Student: The target is an acyl carrier protein from Photorhabdus luminescens, and the binder is an antibody Fv.

Target: MNQLEIVARESLVASLTISITAQAISLQENMSDAYGLTSLNKVLFITSLCNKMKIDLSRFTEDDLENMRTLGNVIDILSAHAAT

Starting design: VH: QVQLVQSGAEVKKPGASVKVSCKASGYDFTNFNLSWVRQAPGQGIEWMGWIGPAGGSTNYAQKVQGRVTMTTDRSTSTAYMDLRSLRSDDTAVYYCARLPNKFFAPINPEYRRIVWGQGTTVTVSS VL: DVVMTQSPLSLPVTLGQPASISCRSSQSLLDSNGDNYLNWFQQRPGQSPRRLIYKASNRDSGVPDRFSGSGSGTDFTLKISRVEAEDVGFYYCMQSFGLRRTFGGGTKVEIK

The two are predicted to dock like this:
């Protein structure tokens, strides 16, 4: 499991109101539907994750955030955004 | 050894579709995004899009949006680029590329390297 | 999308002499951390592209030190300090600031 996935799982868990382990998060489940991630907490989650991974938030569009529906989507989009 | 091996050359008529495959070996397929580019004869390189295998996320160049679908099959470590409604100006060599993943760099510096497929010639003619 | 403009389109050079290629973007490629998301690729005749430079000035692994990149924001330069026969081919800049990539139109380097 690469560092981005590890930190992403931990950051998501920290942004949820339910009790769940980082290992129990599915990469394919809709985060709102499966885990109750609110729109506000999604913004906080992505902000926290980008800060930890040193990813500049100004490089994201609103559509980028909207396409982050599953944790797998978050990993894909951040990997592409940081691919240099 | 890390490799991307693409499917063979294709000859198509206008209006048809083409599906180019890109089979990965020598690394964990799910850890890297893949990009597709193309190059028409005598022309520059054109970026077409990328796909992420972790969640199946895609991003396409505006010029091909609506005509292209990129997919992966994790069980065979293969990426696909399906281009529909072909026109003569889609004649090109199509390349897949494994994008770097800097989040593995301390473990394996190979993961910072772009790996290219050999290219697939697609000819669209009447 | 970000438009990338290269000059010159054709660059005839003498072996052993320097070469310089310019790339300009329609938008700044500089992020808040001071990184410029500009890449240089080389394509030799009949081959797949090869990345030479990433983040404006960092040489990729295995790239000879005669290649160097410079610039920031919207204006970037690739330099070859002494052109060798193997350097013949096309050179492309590419921006990677956002999720959508854009290549420059290319510069053909050839020996005169």
């Amino acid at each position: 499991m690469n560092q981005l996935e590890i930190v992403a799982r931990e950051s998501l868990v920290a942004s949820l109101t339910i009790s769940i382990t980082a290992q129990a998060i599915s990469l394919q489940e809709n985060m709102s539907d499966a885990y109750g991630l609110t729109s506000l907490n999604k913004v906080l989650f992505i902000t926290s994750l980008c800060n930890k991974m040193k990813i500049d938030l100004s490089r994201f569009t609103e559509d980028d955030l909207e396409n982050m529906r599953t944790l797998g989507n978050v990993i894909d989009i951040l990997s592409a955004h940081a691919a240099t | 050894q890390v490799q991307l091996v693409q499917s063979g050359a294709e000859v198509k008529k206008p209006g048809a579709s083409v599906k180019v495959s890109c089979k990965a070996s020598g690394y964990d397929f799910t850890n890297f995004n893949l990009s597709w580019v193309r190059q028409a004869p005598g022309q520059g390189i054109e970026w077409m899009g990328w796909i992420g295998p972790a969640g199946g996320s895609t991003n396409y160049a505006q010029k091909v949006q609506g005509r292209v679908t990129m997919t992966t099959d994790r069980s065979t470590s293969t990426a696909y680029m399906d281009l529909r409604s072909l026109r003569s100006d889609d004649t090109a060599v199509y390349y897949c590329a494994r994008l770097p993943n800097k989040f593995f760099a301390p473990i394996n510096p190979e993961y910072r390297r772009i790996v290219w497929g050999q290219g697939t010639t697609v000819t669209v003619s009447s | 999308d970000v438009v990338m403009t290269q000059s010159p389109l054709s660059l005839p050079v003498t072996l052993g002499q320097p070469a310089s290629i310019s790339c300009r973007s329609s938008q700044s490629l500089l992020d808040s951390n001071g990184d410029n998301y500009l890449n240089w690729f080389q394509q030799r005749p009949g081959q797949s592209p090869r990345r030479l430079i990433y983040k404006a000035s960092n040489r990729d692994s295995g790239v000879p030190d005669r290649f160097s990149g410079s610039g920031s924001g919207t204006d970037f330069t690739l330099k070859i300090s002494r052109v060798e026969a193997e350097d013949v081919g096309f050179y492309y800049c590419m921006q990677s600031f956002g999720l959508r990539r854009t290549f420059g139109g290319g510069t053909k380097v050839e020996i005169k």

Where does it sit?

Tutor: On a mostly helical patch spanning target N73 to T84, D56 to D64, and the N-terminus. Numbering is sequential along each chain. Structures and outcomes here come from a prediction model, not from measurements.

Student: Heavy-chain G52 only grazes target D76. What does G52I do?

Tutor: Predicted binding is greatly reduced, and no reliable pose emerges. There may be no room for a side chain here.

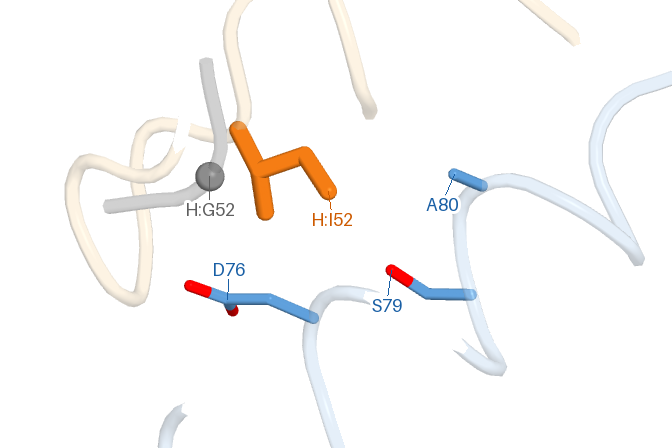
Heavy-chain G52I near target D76, S79 and A80, with the old residue gray, the new one orange and the target blue. Only one of the repeated predictions is pictured each time, with dashes for its possible hydrogen bonds; the text follows the consensus of the predictions, so the two can differ.

Student: What about heavy-chain N33E, A54G and G55L together? N33 hydrogen-bonds to target D76's backbone, the backbones of A54 and G55 bond to D76, and A54 rests against target I75.

Tutor: Again predicted binding is sharply reduced, leaving the placement uncertain. The hold on D76 is probably disturbed, but no single mutation can be blamed.

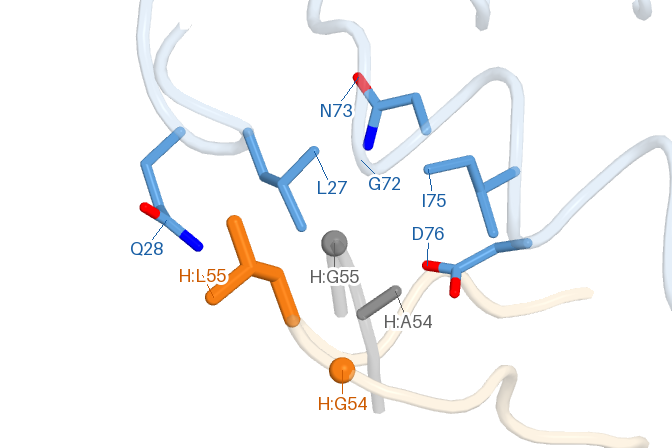
Heavy-chain A54G and G55L near target G72, I75 and D76.

Student: Could heavy-chain G52R turn that faint contact with target D76 into a salt bridge?

Tutor: This design shows greatly reduced predicted binding and no dependable pose. Since isoleucine fares similarly, size seems to matter more than charge.

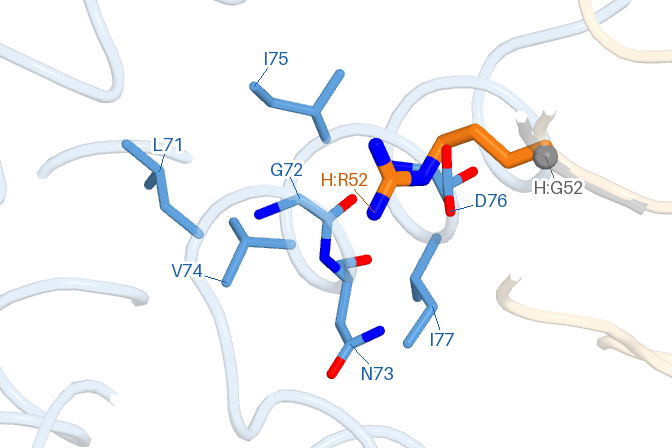
Heavy-chain G52R near target N73, I75 and D76.

Student: And heavy-chain G55D alone, where the backbone bonds to target D76?

Tutor: Predicted binding is heavily reduced, with no trustworthy pose. Aspartate could repel D76, or the turn may need glycine's flexibility, which would also fit the G55L design.

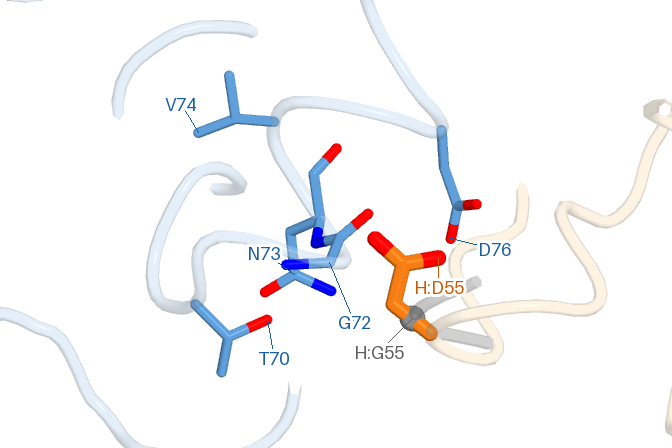
Heavy-chain G55D near target G72, N73 and D76.

Student: Suppose heavy-chain G52I joins heavy-chain F104L and light-chain Y37L. G52 skims target D76, F104 touches N2, and Y37 bonds to R59 and lies against R59 and T84.

Tutor: The result is much reduced predicted binding and an unresolved pose. G52I does that alone, so we learn little about its companions.

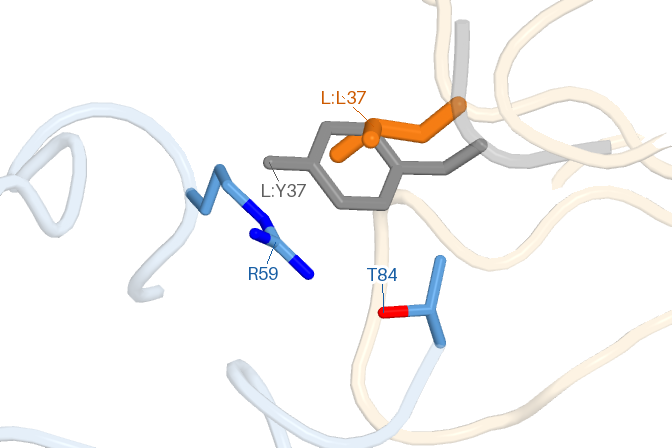
Light-chain Y37L near target R59 and T84.

Student: Heavy-chain F103 nestles against target L4, M53 and A82. How does F103L fare?

Tutor: Predicted binding is plainly improved, making this the working design. Leucine keeps L4 and A82 and trades M53 for I55, while light-chain N33 gains a hydrogen bond to target D56. A smaller, flexible side chain may fit this hydrophobic patch better than a ring.

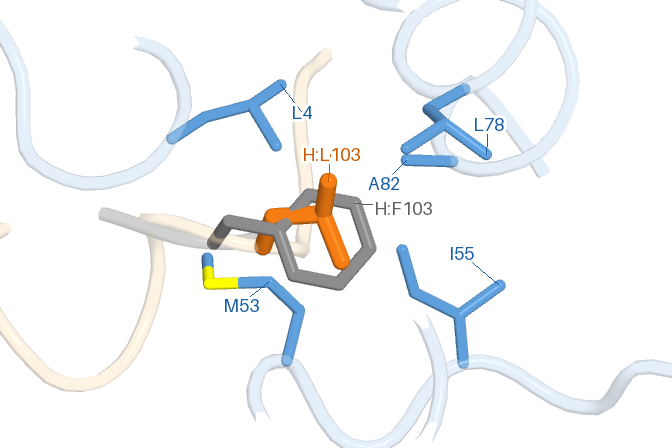
Heavy-chain F103L among target L4, M53, I55 and A82.

Student: What if N33R replaces the heavy-chain asparagine that bonds to target D76's backbone?

Tutor: That greatly reduces predicted binding. Arginine leans on target S79 and A80, but the bond disappears, as do heavy-chain L99 and P100's contacts with target A83. A short polar side chain seems to suit this space.

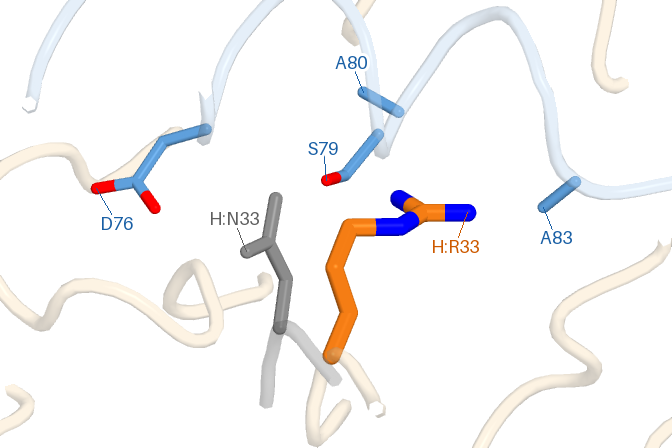
Heavy-chain N33R near target D76, S79, A80 and A83.

Student: Take heavy-chain G52D with light-chain S32N and N33K. G52 brushes target D76, S32 bonds to D56 and S58, and N33 bonds to D56.

Tutor: No convincing pose forms, and predicted binding is severely reduced. Losing G52 is the likely cause given the earlier designs, though the light-chain mutations could contribute.

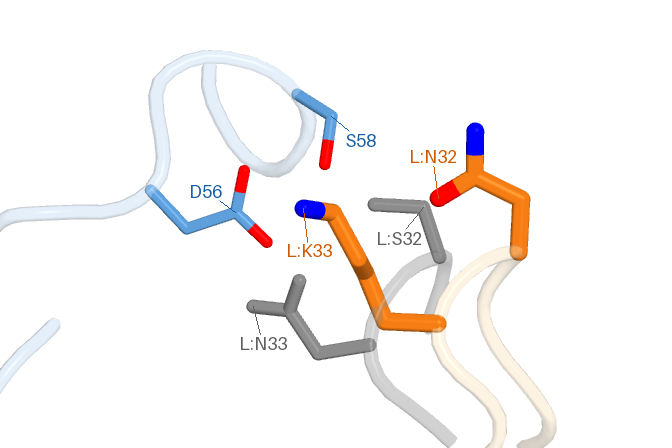
Light-chain S32N and N33K near target D56 and S58.

Student: Light-chain Y37 bonds to target R59 and contacts both R59 and T84. What happens with Y37R?

Tutor: Predicted binding is essentially unchanged, so tyrosine stays. Arginine still lies against R59 and now bonds to T84, but the neighboring positive charges may cancel any gain.

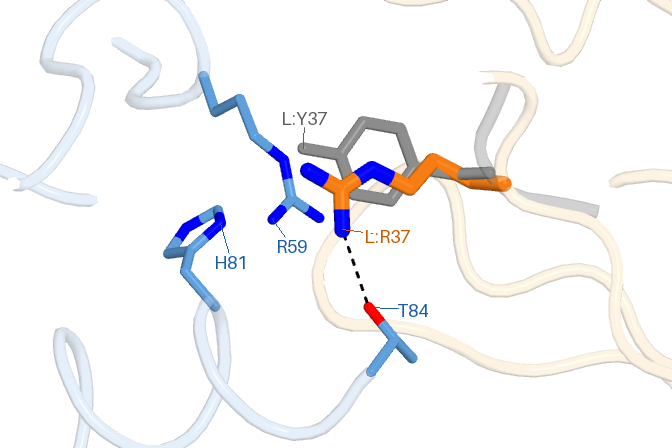
Light-chain Y37R near target R59, H81 and T84.

Student: Light-chain G98 has no consistent target contact. What about G98R?

Tutor: It clearly improves predicted binding and joins the working design. Arginine bonds to the backbone of target S58 and R59 and rests on T61. Its long side chain probably reaches carbonyl oxygens that glycine leaves unused.

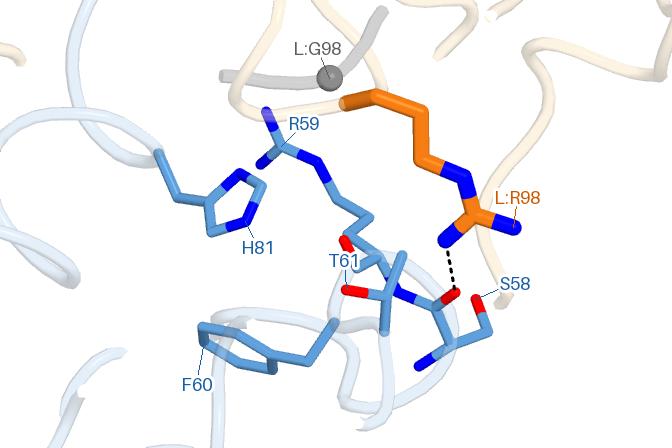
Light-chain G98R near target S58, R59 and T61.

Student: And light-chain Y54A, at a framework position that hardly meets target T84?

Tutor: With predicted binding about unchanged, it is not kept. Alanine is just as marginal a contact, suggesting the ring adds little to the interface.

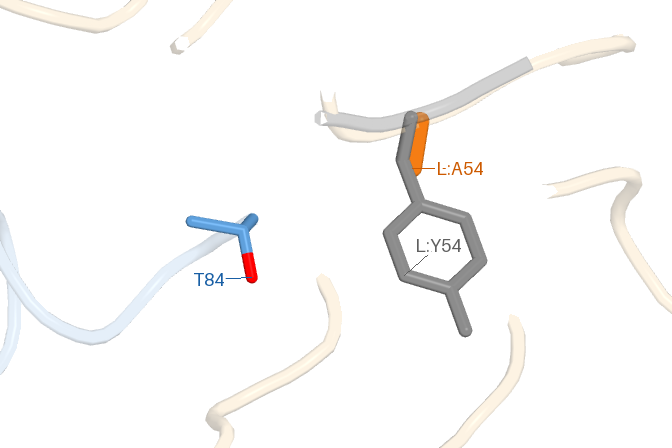
Light-chain Y54A near target T84.

Student: Light-chain D31 presses against target D56, acid beside acid. What does D31Y do?

Tutor: Predicted binding is clearly reduced. Tyrosine contacts target D56 and R59 and bonds to S58, yet heavy-chain L103 leaves target L4 and M53 for I55. The ring may shift the whole fit, outweighing any relief from repulsion.

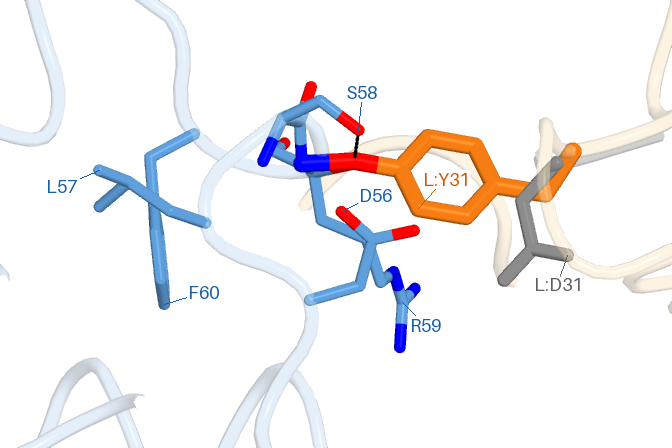
Light-chain D31Y near target D56, S58 and R59.

Student: Consider heavy-chain N31D and A54V with light-chain F97Q. N31 bonds to target N2. A54 touches I75, with its backbone bonded to D76. F97 lies against S58 and R59, with its backbone bonded to R59.

Tutor: Together they give plainly improved predicted binding and enter the working design. D31 retains the N2 bond, V54 adds a backbone bond to target Q28, and Q97 adds a side-chain bond to R59. These polar additions may outweigh small losses elsewhere, but individual credit is unknown.

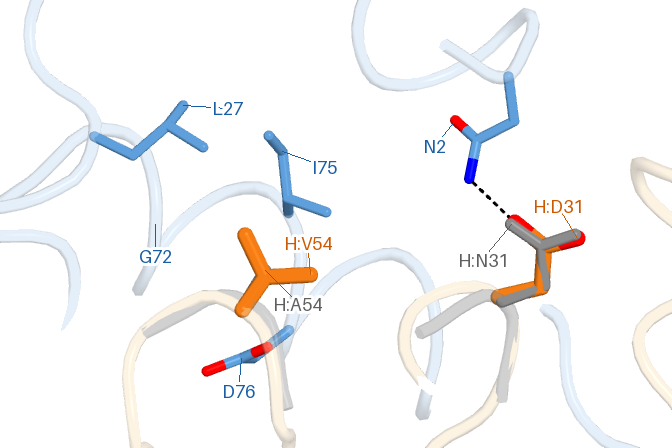
Heavy-chain A54V and N31D near target N2, I75 and D76.

Student: How about heavy-chain N33F and K102F with light-chain N33H? Heavy-chain N33 bonds to target D76's backbone, K102 rests on A82 and pairs with its backbone, and light-chain N33 now barely reaches D56.

Tutor: Here predicted binding is distinctly reduced. F33 covers target D76, S79, A80 and A83 without the hydrogen bond, and heavy-chain W50 loses D76 and I77. F102 keeps only the backbone pairing, and H33 remains peripheral. Bulk at heavy-chain 33 is a plausible cause, as with arginine, but is not isolated here.

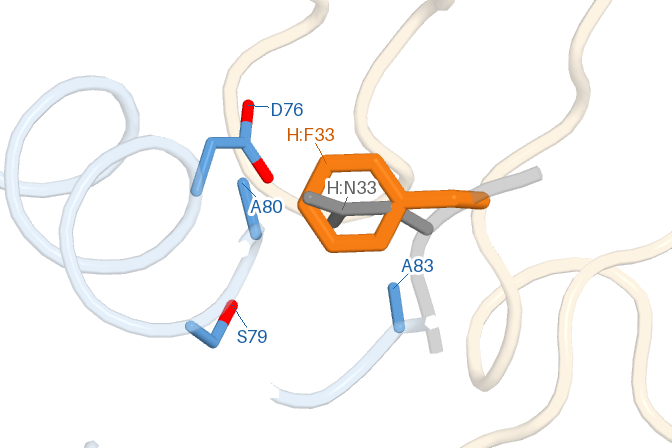
Heavy-chain N33F near target D76, S79, A80 and A83.

Student: What about heavy-chain K102V alone, at that same contact with target A82?

Tutor: Predicted binding stays effectively unchanged, and lysine remains. Valine keeps both interactions with A82 and touches target T84, while light-chain Y37 loses its bond to target R59. Backbone pairing probably matters more here than charge.

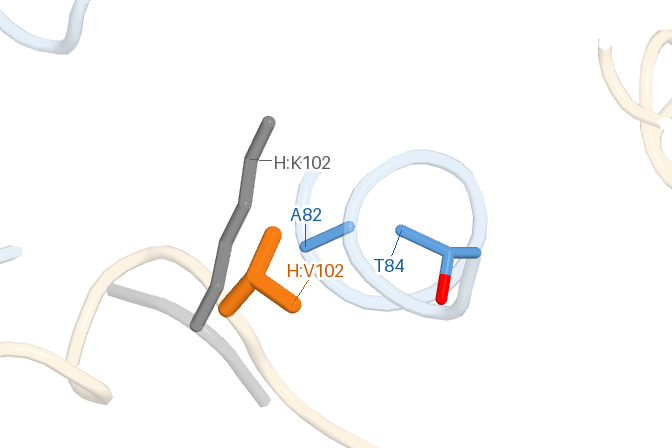
Heavy-chain K102V near target A82 and T84.

Student: Which design is best overall?

Tutor: The one with heavy-chain N31D, A54V and F103L and light-chain F97Q and G98R. Its predicted binding is greatly improved over the start, and its interface is confidently modelled.

Final design: VH: QVQLVQSGAEVKKPGASVKVSCKASGYDFTDFNLSWVRQAPGQGIEWMGWIGPVGGSTNYAQKVQGRVTMTTDRSTSTAYMDLRSLRSDDTAVYYCARLPNKLFAPINPEYRRIVWGQGTTVTVSS VL: DVVMTQSPLSLPVTLGQPASISCRSSQSLLDSNGDNYLNWFQQRPGQSPRRLIYKASNRDSGVPDRFSGSGSGTDFTLKISRVEAEDVGFYYCMQSQRLRRTFGGGTKVEIK

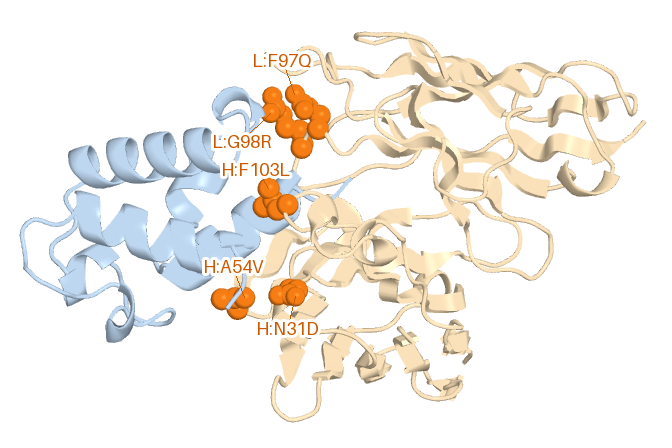
The final complex, with the target pale blue, the binder pale orange and side chains that differ from the start as orange spheres.

Student: So what does this target want?

Tutor: The predictions favor a close hold on target D76: glycines at heavy-chain 52 and 55, N33 and S57 making hydrogen bonds, and W50 lying alongside. They prefer leucine at heavy-chain 103 against target L4, M53 and A82. Around target R59, they favor light-chain R98 reaching the backbone, with Q97 supported only in combination with heavy-chain D31 and V54. Heavy-chain 102 and light-chain 37 and 54 tolerate some change. The predictions argue against side chains at heavy-chain 52 or 55, bulk at heavy-chain 33, and tyrosine at light-chain 31.